# Fitting a helical minibinder to General stress protein 26

On General stress protein 26 from Mucilaginibacter, strands, loops and helices meet in a mixed surface: a nonpolar patch of tryptophan, proline and valine, bordered by acidic and basic side chains. A 70-residue minibinder covered this surface with its second and third helices. Every structure here was computed, and every effect on binding reflects a prediction model's judgment of the interface rather than a measurement.

Target sequence: MTKEFLYNFIKQHRLAVISTTSKKNKPEAALIGFAVSEELEIVFDTVKTSRKYQNLLHNPNVAIVIGWDNETTVQYEGIATELSGDDAGRYKEIYFSVYPDGRERAVTWPHIVHFKVIPKWIRYSNFNEPVVVEELTGPF

Starting binder: SEEEAELERLVRRAERLAESELERAAESDDEDKEDRMALIRNILRSIRRSARRGDRDSVLALLNELASLF

The predicted pose of the binder on its target:
């Protein structure tokens, strides 16, 4: 399984489930709209009042599920970082290419925030014949 | 179509939820209530706009963000 193959699969999806960890070590899951970079980074926006934002301030480790149709799914683990600084614009444009209305949200919504997730482990599972279960741990 | 009817139903549910929360926020003493009310209104506007385009994925993601304000 190549990085390019995995990128092409993930980018066919616009929704994922992200799991974050509360201060009390409880898993908390939420639906996110996302985009993926060619480096397999996940980009999404949210609001600072969300539980996922508060959890990420204390624990940047996330688990993400991408895709659940056609007996195929991706499990994804990574480190979430709030977008800021020199390259934030590049990642925001990747996100806006999937969610164009996100451009307006970025300037009009109070408490809007953008994250990128840097992948650390990814598993692609396809249970059609022949069955494929493959992992990527880097380099990304 | 059935997909259009589903999106319209989702929008009406979001409108009821947002109206209820706007009333609660308006009656509160919270220091951030104006920002909270503005965000609720902005999210609802985005939901309506996405639904008019038939963008179900955007509607679902925005509904999740709306729910996070409660």
């Amino acid at each position: 399984m190549t990085k390019e193959f995995l990128y092409n699969f993930i980018k066919q999806h616009r929704l994922a489930v992200i799991s974050t960890t509360s201060k009390k070590n409880k898993p908390e899951a939420a639906l996110i709209g996302f985009a993926v970079s060619e480096e397999l980074e996940i980009v999404f926006d949210t609001v600072k009042t969300s539980r996922k934002y508060q959890n990420l301030l204390h624990n940047p480790n996330v688990a993400i599920v991408i895709g659940w149709d056609n007996e195929t799914t991706v499990q994804y683990e990574g480190i979430a970082t709030e977008l800021s600084g020199d390259d934030a614009g590049r990642y925001k444009e990747i996100y806006f290419s999937v969610y164009p209305d996100g451009r307006e949200r970025a300037v009009t919504w109070p408490h809007i925030v953008h994250f990128k997730v840097i992948p650390k482990w990814i598993r692609y599972s396809n249970f059609n014949e022949p069955v494929v279960v493959e992992e990527l741990t880097g380099p990304f | 179509s059935e997909e259009e009817a589903e999106l319209e139903r989702l929008v009406r549910r979001a409108e009821r939820l947002a109206e209820s929360e706007l009333e609660r926020a308006a009656e509160s003493d919270d220091e951030d209530k104006e920002d909270r009310m503005a965000l609720i209104r902005n999210i609802l506007r985005s939901i309506r706009r996405s639904a008019r385009r038939g963008d179900r994925d955007s509607v679902l993601a925005l509904l999740n963000e709306l729910a996070s304000l409660f």

At the start, the binder's helix 2 laid L39 and I43 against target W109 and paired R49 with target D101 and E104. From helix 3, binder D57 and E65 formed salt bridges with target R14 and K52, respectively. Each design was made from, and compared with, the best one so far, called the parent.

## 1. R49Y and E65Q

With R49Y and E65Q, predicted binding was much weaker. In the parent, binder R49 paired with target D101 and E104, while binder E65 paired with target K52 and hydrogen-bonded to T46 and the V47 backbone. The model could not place the new design reliably, so lost charge pairing is only a plausible explanation.

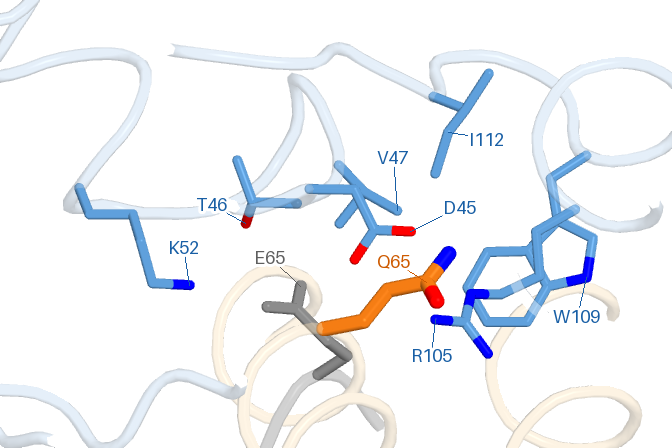
E65Q overlaid on the parent's pose near target T46, V47 and K52, with the old side chain gray, the new one orange and target residues blue. Each close-up shows one of several predicted models, with close polar atoms joined by dashes; a bond that most other predictions lack is treated as absent in the text.

## 2. D35S and N42Q

The calculation favored D35S and N42Q, both in helix 2, and this design became the parent. Binder D35 had rested against target P110, whereas serine hydrogen-bonded to target H111. The longer Q42 lay against target T108 and W109, trading a backbone hydrogen bond with T108 for one with W109. Binder S46 and S50 also gained hydrogen bonds to target W109 and D101, respectively, suggesting a better-seated helix.

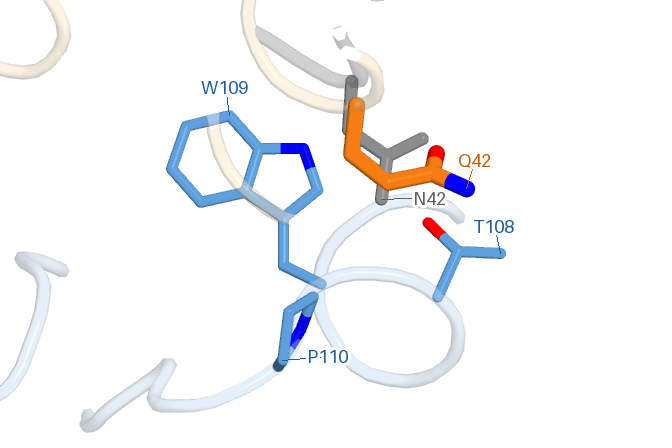
N42Q beside target T108, W109 and P110.

## 3. L39Y, S50T, D57R and L69R

L39Y, S50T, D57R and L69R made the design far less likely to bind, by the model, and left its pose uncertain. Binder L39 had nestled among target V47, W109 and P110, where tyrosine may be too large. D57R also put a positive charge where aspartate had paired with target R14.

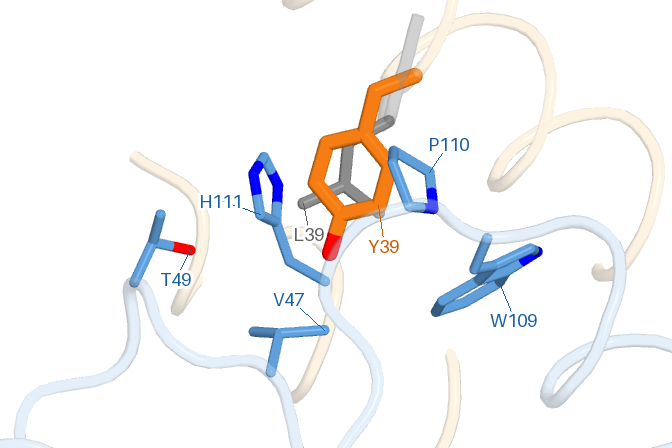
L39Y among target V47, W109 and P110.

## 4. A38I, Q42A, I43L and R49K

Together, A38I, Q42A, I43L and R49K in helix 2 were predicted to be very damaging. No dependable pose emerged. Alanine probably could not replace binder Q42's contact with target T108 and W109, though the other mutations may have contributed.

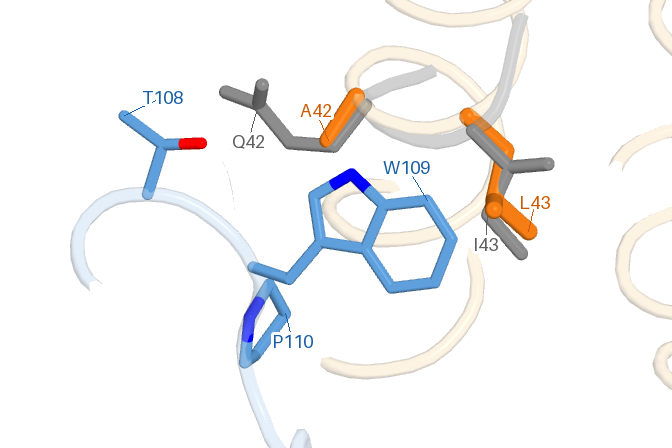
Q42A and I43L overlaid on the parent's pose near target T108, W109 and P110.

## 5. I43L and L60I

Predicted binding was weaker after I43L and L60I. Binder residue 43 still met target W109, and residue 60 went from grazing target L15 to resting against it. However, binder L39 lost target P110, and both S46's hydrogen bond and L62's contact with target W109 disappeared. Simply moving side-chain branches may have unsettled the neighbors.

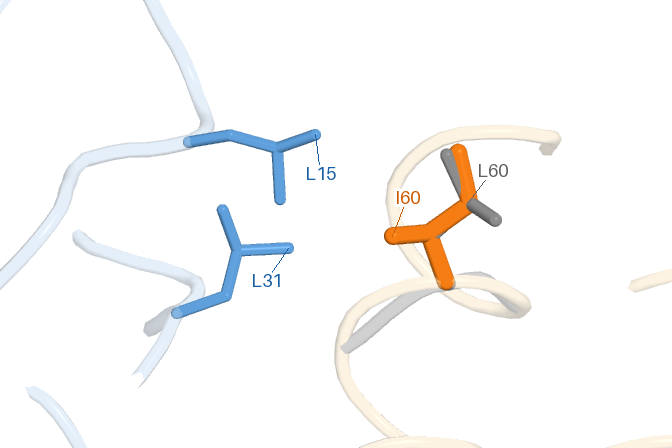
L60I next to target L15 and L31.

## 6. Q42D, R53D, D55N and E65D

Q42D, R53D, D55N and E65D were strongly disfavored by the calculation, which could not settle on a placement. D55N removed the charge that had paired the binder's loop with target R14. E65D kept its charge but may have been too short to reach target T46 and K52.

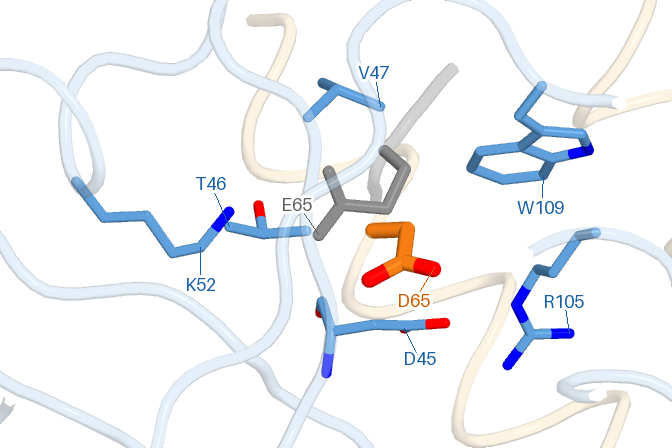
E65D overlaid on the parent's pose near target T46, V47 and K52.

## 7. L39Y, L60P, A61M and L62S

The model rated a design with L39Y, L60P, A61M and L62S much less likely to bind. Its pose was unreliable, but it had given up binder L39 and L62, both in contact with target W109. Proline, which lacks a backbone hydrogen-bond donor, may also have disrupted helix 3.

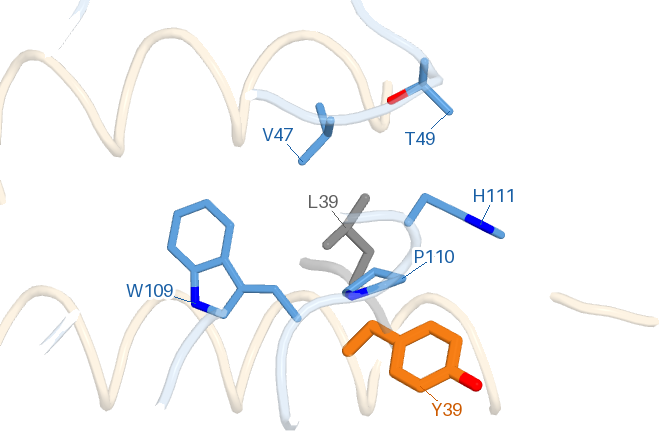
L39Y with target V47, W109, P110 and H111.

## 8. A38M, R49K, D57L and E65N

Predicted binding became much weaker with A38M, R49K, D57L and E65N. Binder M38 met target P110, and K49 kept the salt bridge to target E104. The likelier trouble lay in helix 3: L57 touched target R14 without pairing with its charge, and N65 touched target W109 in place of the polar links to T46, V47 and K52.

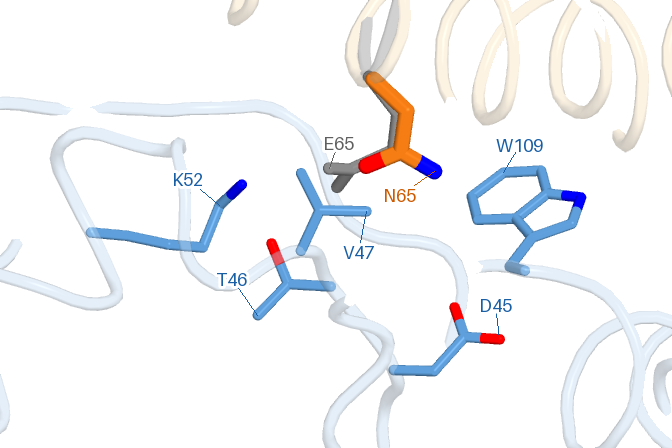
E65N near target T46, K52 and W109.

## 9. I43R, D55E, S58A and A61Y

The calculation disfavored I43R, D55E, S58A and A61Y. Binder Y61 reached further than alanine, contacting target I32 and hydrogen-bonding to target D45. But binder residue 55 lost its salt bridge to target R14, S35 its hydrogen bond to target H111, and L39 its hold on target V47 and W109. The new contacts apparently did not repay these losses.

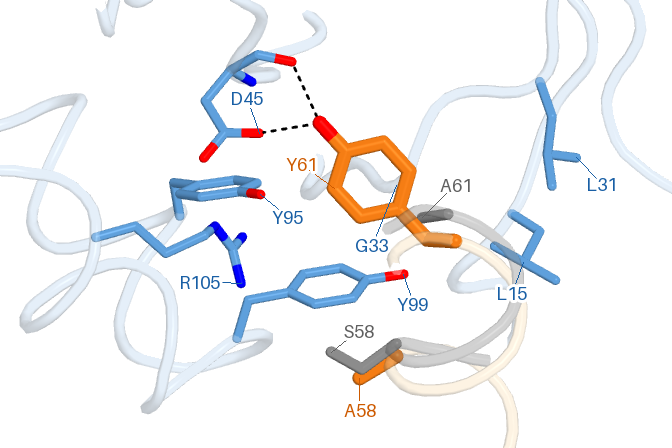
A61Y and S58A near target G33, D45 and Y99.

## 10. E23K, A38E, I43M and R49K

E23K, A38E, I43M and R49K were predicted to be advantageous and were carried forward. Flexible M43 reached target V47 as well as W109, perhaps filling the nonpolar patch better. Binder E38 settled against target P110, and K49 lay along target D101 while keeping the E104 salt bridge, although binder S50 lost its hydrogen bond. K23, in helix 1, made no lasting contact. No single mutation can take the credit.

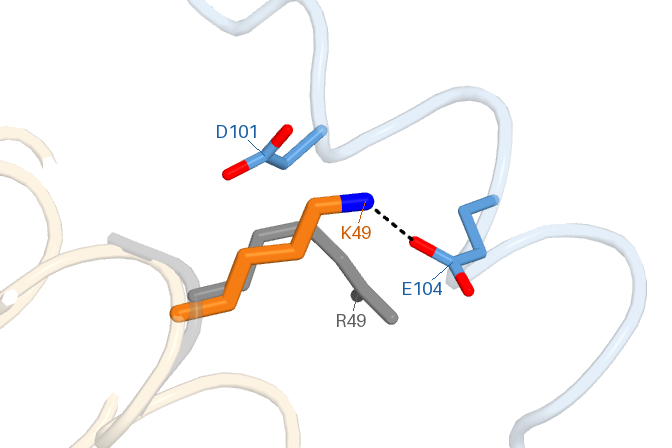
R49K facing target D101 and E104.

## 11. E3L, S68E, L69I and F70Q

Predicted binding was stronger with E3L, S68E, L69I and F70Q, making this the new parent. Like the serine before it, binder E68 touched target S50, but it added a hydrogen bond to the target's R51 backbone. That may have secured the end of helix 3, though S68E was never tested alone. Binder residue 69 still only brushed target T49, and residues 3 and 70 made no consistent contact.

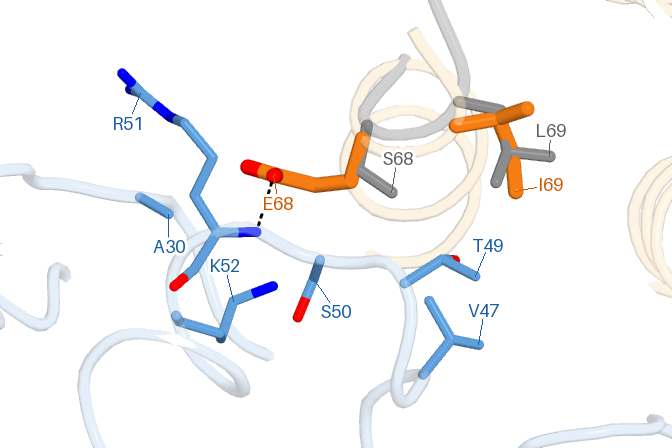
S68E and L69I beside target T49, S50 and R51.

## 12. R36T, L39V, S58I and N64W

The combination of R36T, L39V, S58I and N64W was heavily disfavored by the calculation. The shorter V39 no longer reached target V47, and W64 stayed against target L31 without asparagine's hydrogen bond to its backbone. Binder S35 also lost its bond to target H111. These losses seemingly outweighed I58's added contact with target D101.

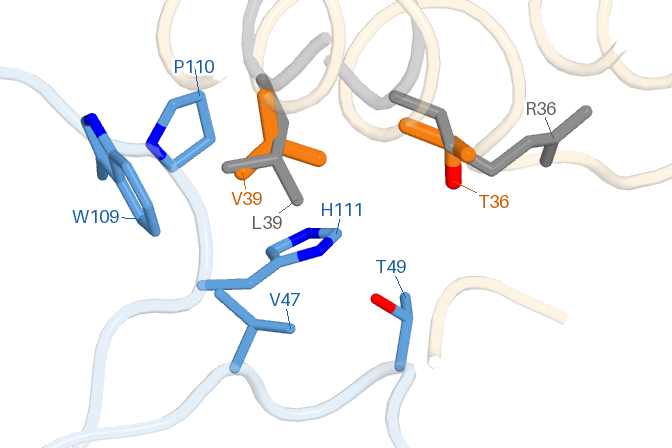
L39V and R36T near target V47, W109, P110 and H111.

## 13. S35L, L39T, R53H and A61L

By the model, S35L, L39T, R53H and A61L made binding less likely. Binder L61 gained packing against target I32, G33 and Y99, but the smaller, polar T39 let go of target V47 and W109. L35 could not keep serine's hydrogen bond to target H111, and H53 replaced a salt bridge to target D101 with a hydrogen bond. Any of these could have mattered.

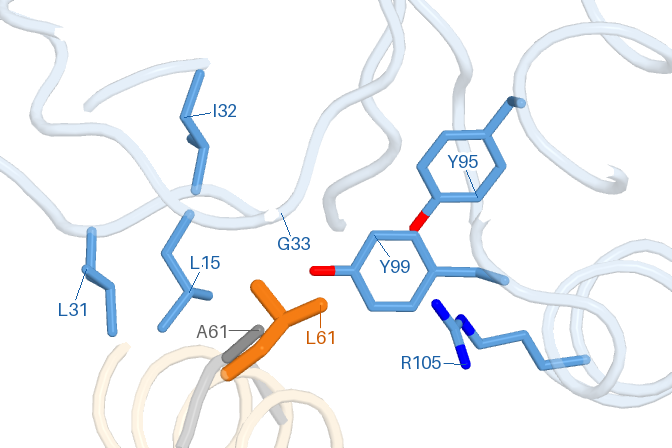
A61L among target I32, G33 and Y99.

## 14. R36Q, E38Q, R45Q and R53E

R36Q, E38Q, R45Q and R53E were predicted to be tolerated, with no clear change, so the parent stayed. Binder residues 45 and 53 lost their salt bridges to target E104 and D101, and E53 even sat near the like-charged D101. The contacts do not explain this indifference; perhaps water screens these charges.

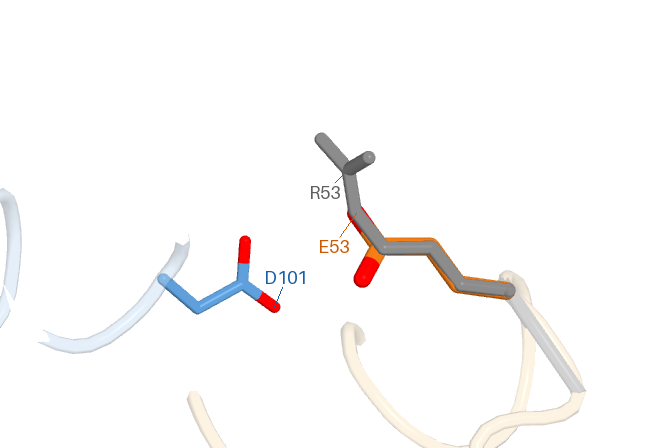
R53E next to target D101.

## 15. E38A, L39P, D57L and E65N

E38A, L39P, D57L and E65N gave far weaker predicted binding and no trustworthy pose. Proline may have distorted helix 2 just where leucine had met the nonpolar patch, while helix 3 lost the acids that had paired with target R14 and K52.

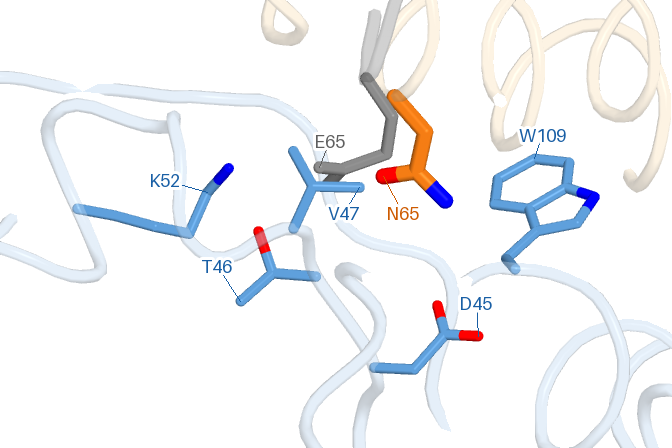
E65N with target T46, V47 and K52.

## 16. R36Q and E65G

The pair R36Q and E65G was predicted to be damaging. Glycine dropped binder E65's contacts with target T46, W109 and K52. Binder E68 took over the K52 salt bridge but gave up its bond to the target's R51 backbone. Since R36Q stayed peripheral and had been tolerated within design 14, E65G was the likelier cause.

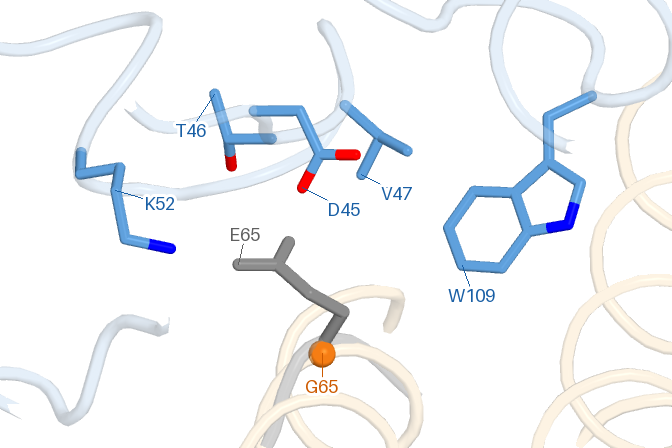
E65G near target T46, K52 and W109.

## 17. S58A and A61G

Predicted binding was about the same with S58A and A61G, and the parent was kept. Binder A58 leaned on target Y99 as serine had, suggesting that the hydroxyl was dispensable. Residue 61 only skimmed target L15 and L31, before and after.

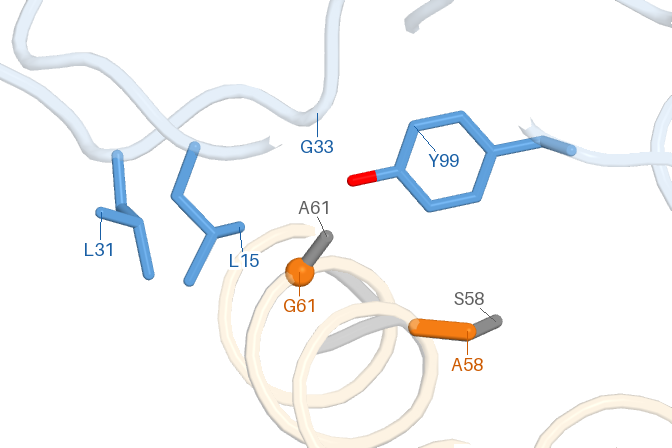
A61G and S58A near target L15, L31 and Y99.

## 18. L39I, Q42M, K49N and D57Y

The calculation strongly disfavored L39I, Q42M, K49N and D57Y. Binder I39 touched target H111 instead of V47, W109 and P110. N49 lost the salt bridges to target D101 and E104, and Y57 the one to target R14. Extra packing, by M42 on target P110 and Y57 on target Y99, seemed a poor substitute.

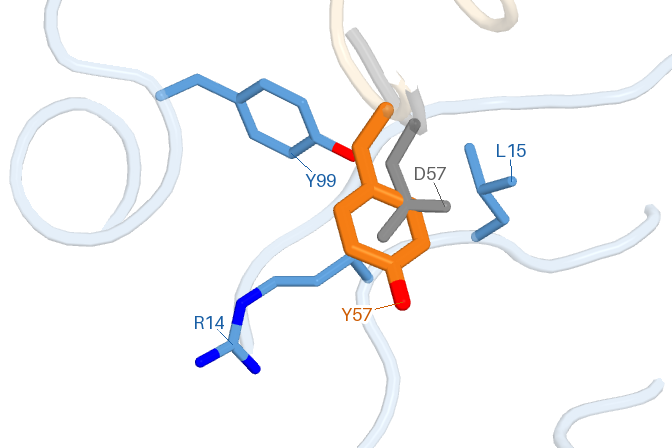
D57Y beside target R14, L15 and Y99.

## What this target wants from a binder

Design 11 was the best overall, with much stronger predicted binding than the start and a confidently modelled interface. It carried E3L, E23K, D35S, A38E, N42Q, I43M, R49K, S68E, L69I and F70Q.

Final binder: SELEAELERLVRRAERLAESELKRAAESDDEDKESRMELIRQMLRSIRKSARRGDRDSVLALLNELAEIQ

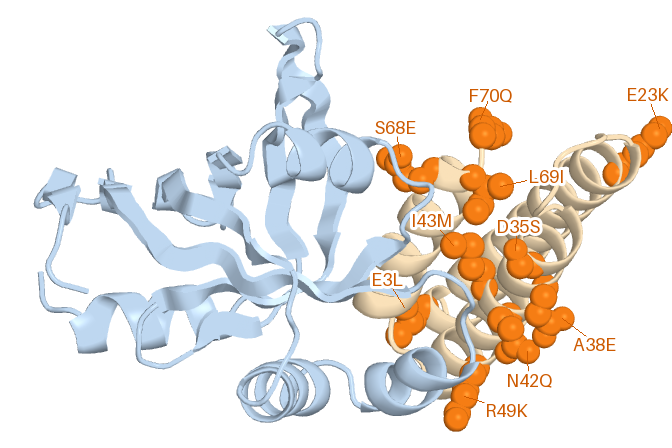
The final complex, with the target pale blue, the binder pale orange and side chains that differ from the start as orange spheres.

Because mutations always came in groups, lessons about single positions are inferences. The predictions favored close nonpolar packing around target W109, supplied by binder L39, M43 and L62. Every design that replaced L39 fared worse, even with isoleucine or valine. Around that core, they favored neutral polar side chains: binder S35 at target H111, and Q42 and S46 at target W109.

Further out, the predictions favored matched charges: binder D57 at target R14, a full-length glutamate at 65 for target T46 and K52, and a positive side chain at 49 for target D101 and E104. Binder E68, reaching the target's R51 backbone, also accompanied a gain. The charges at binder positions 45 and 53 seemed dispensable, and small residues sufficed at 58 and 61. By these predictions, a binder should avoid prolines in its contact helices, keep D57 and E65, and not trade established polar links or L39's fit for extra bulk.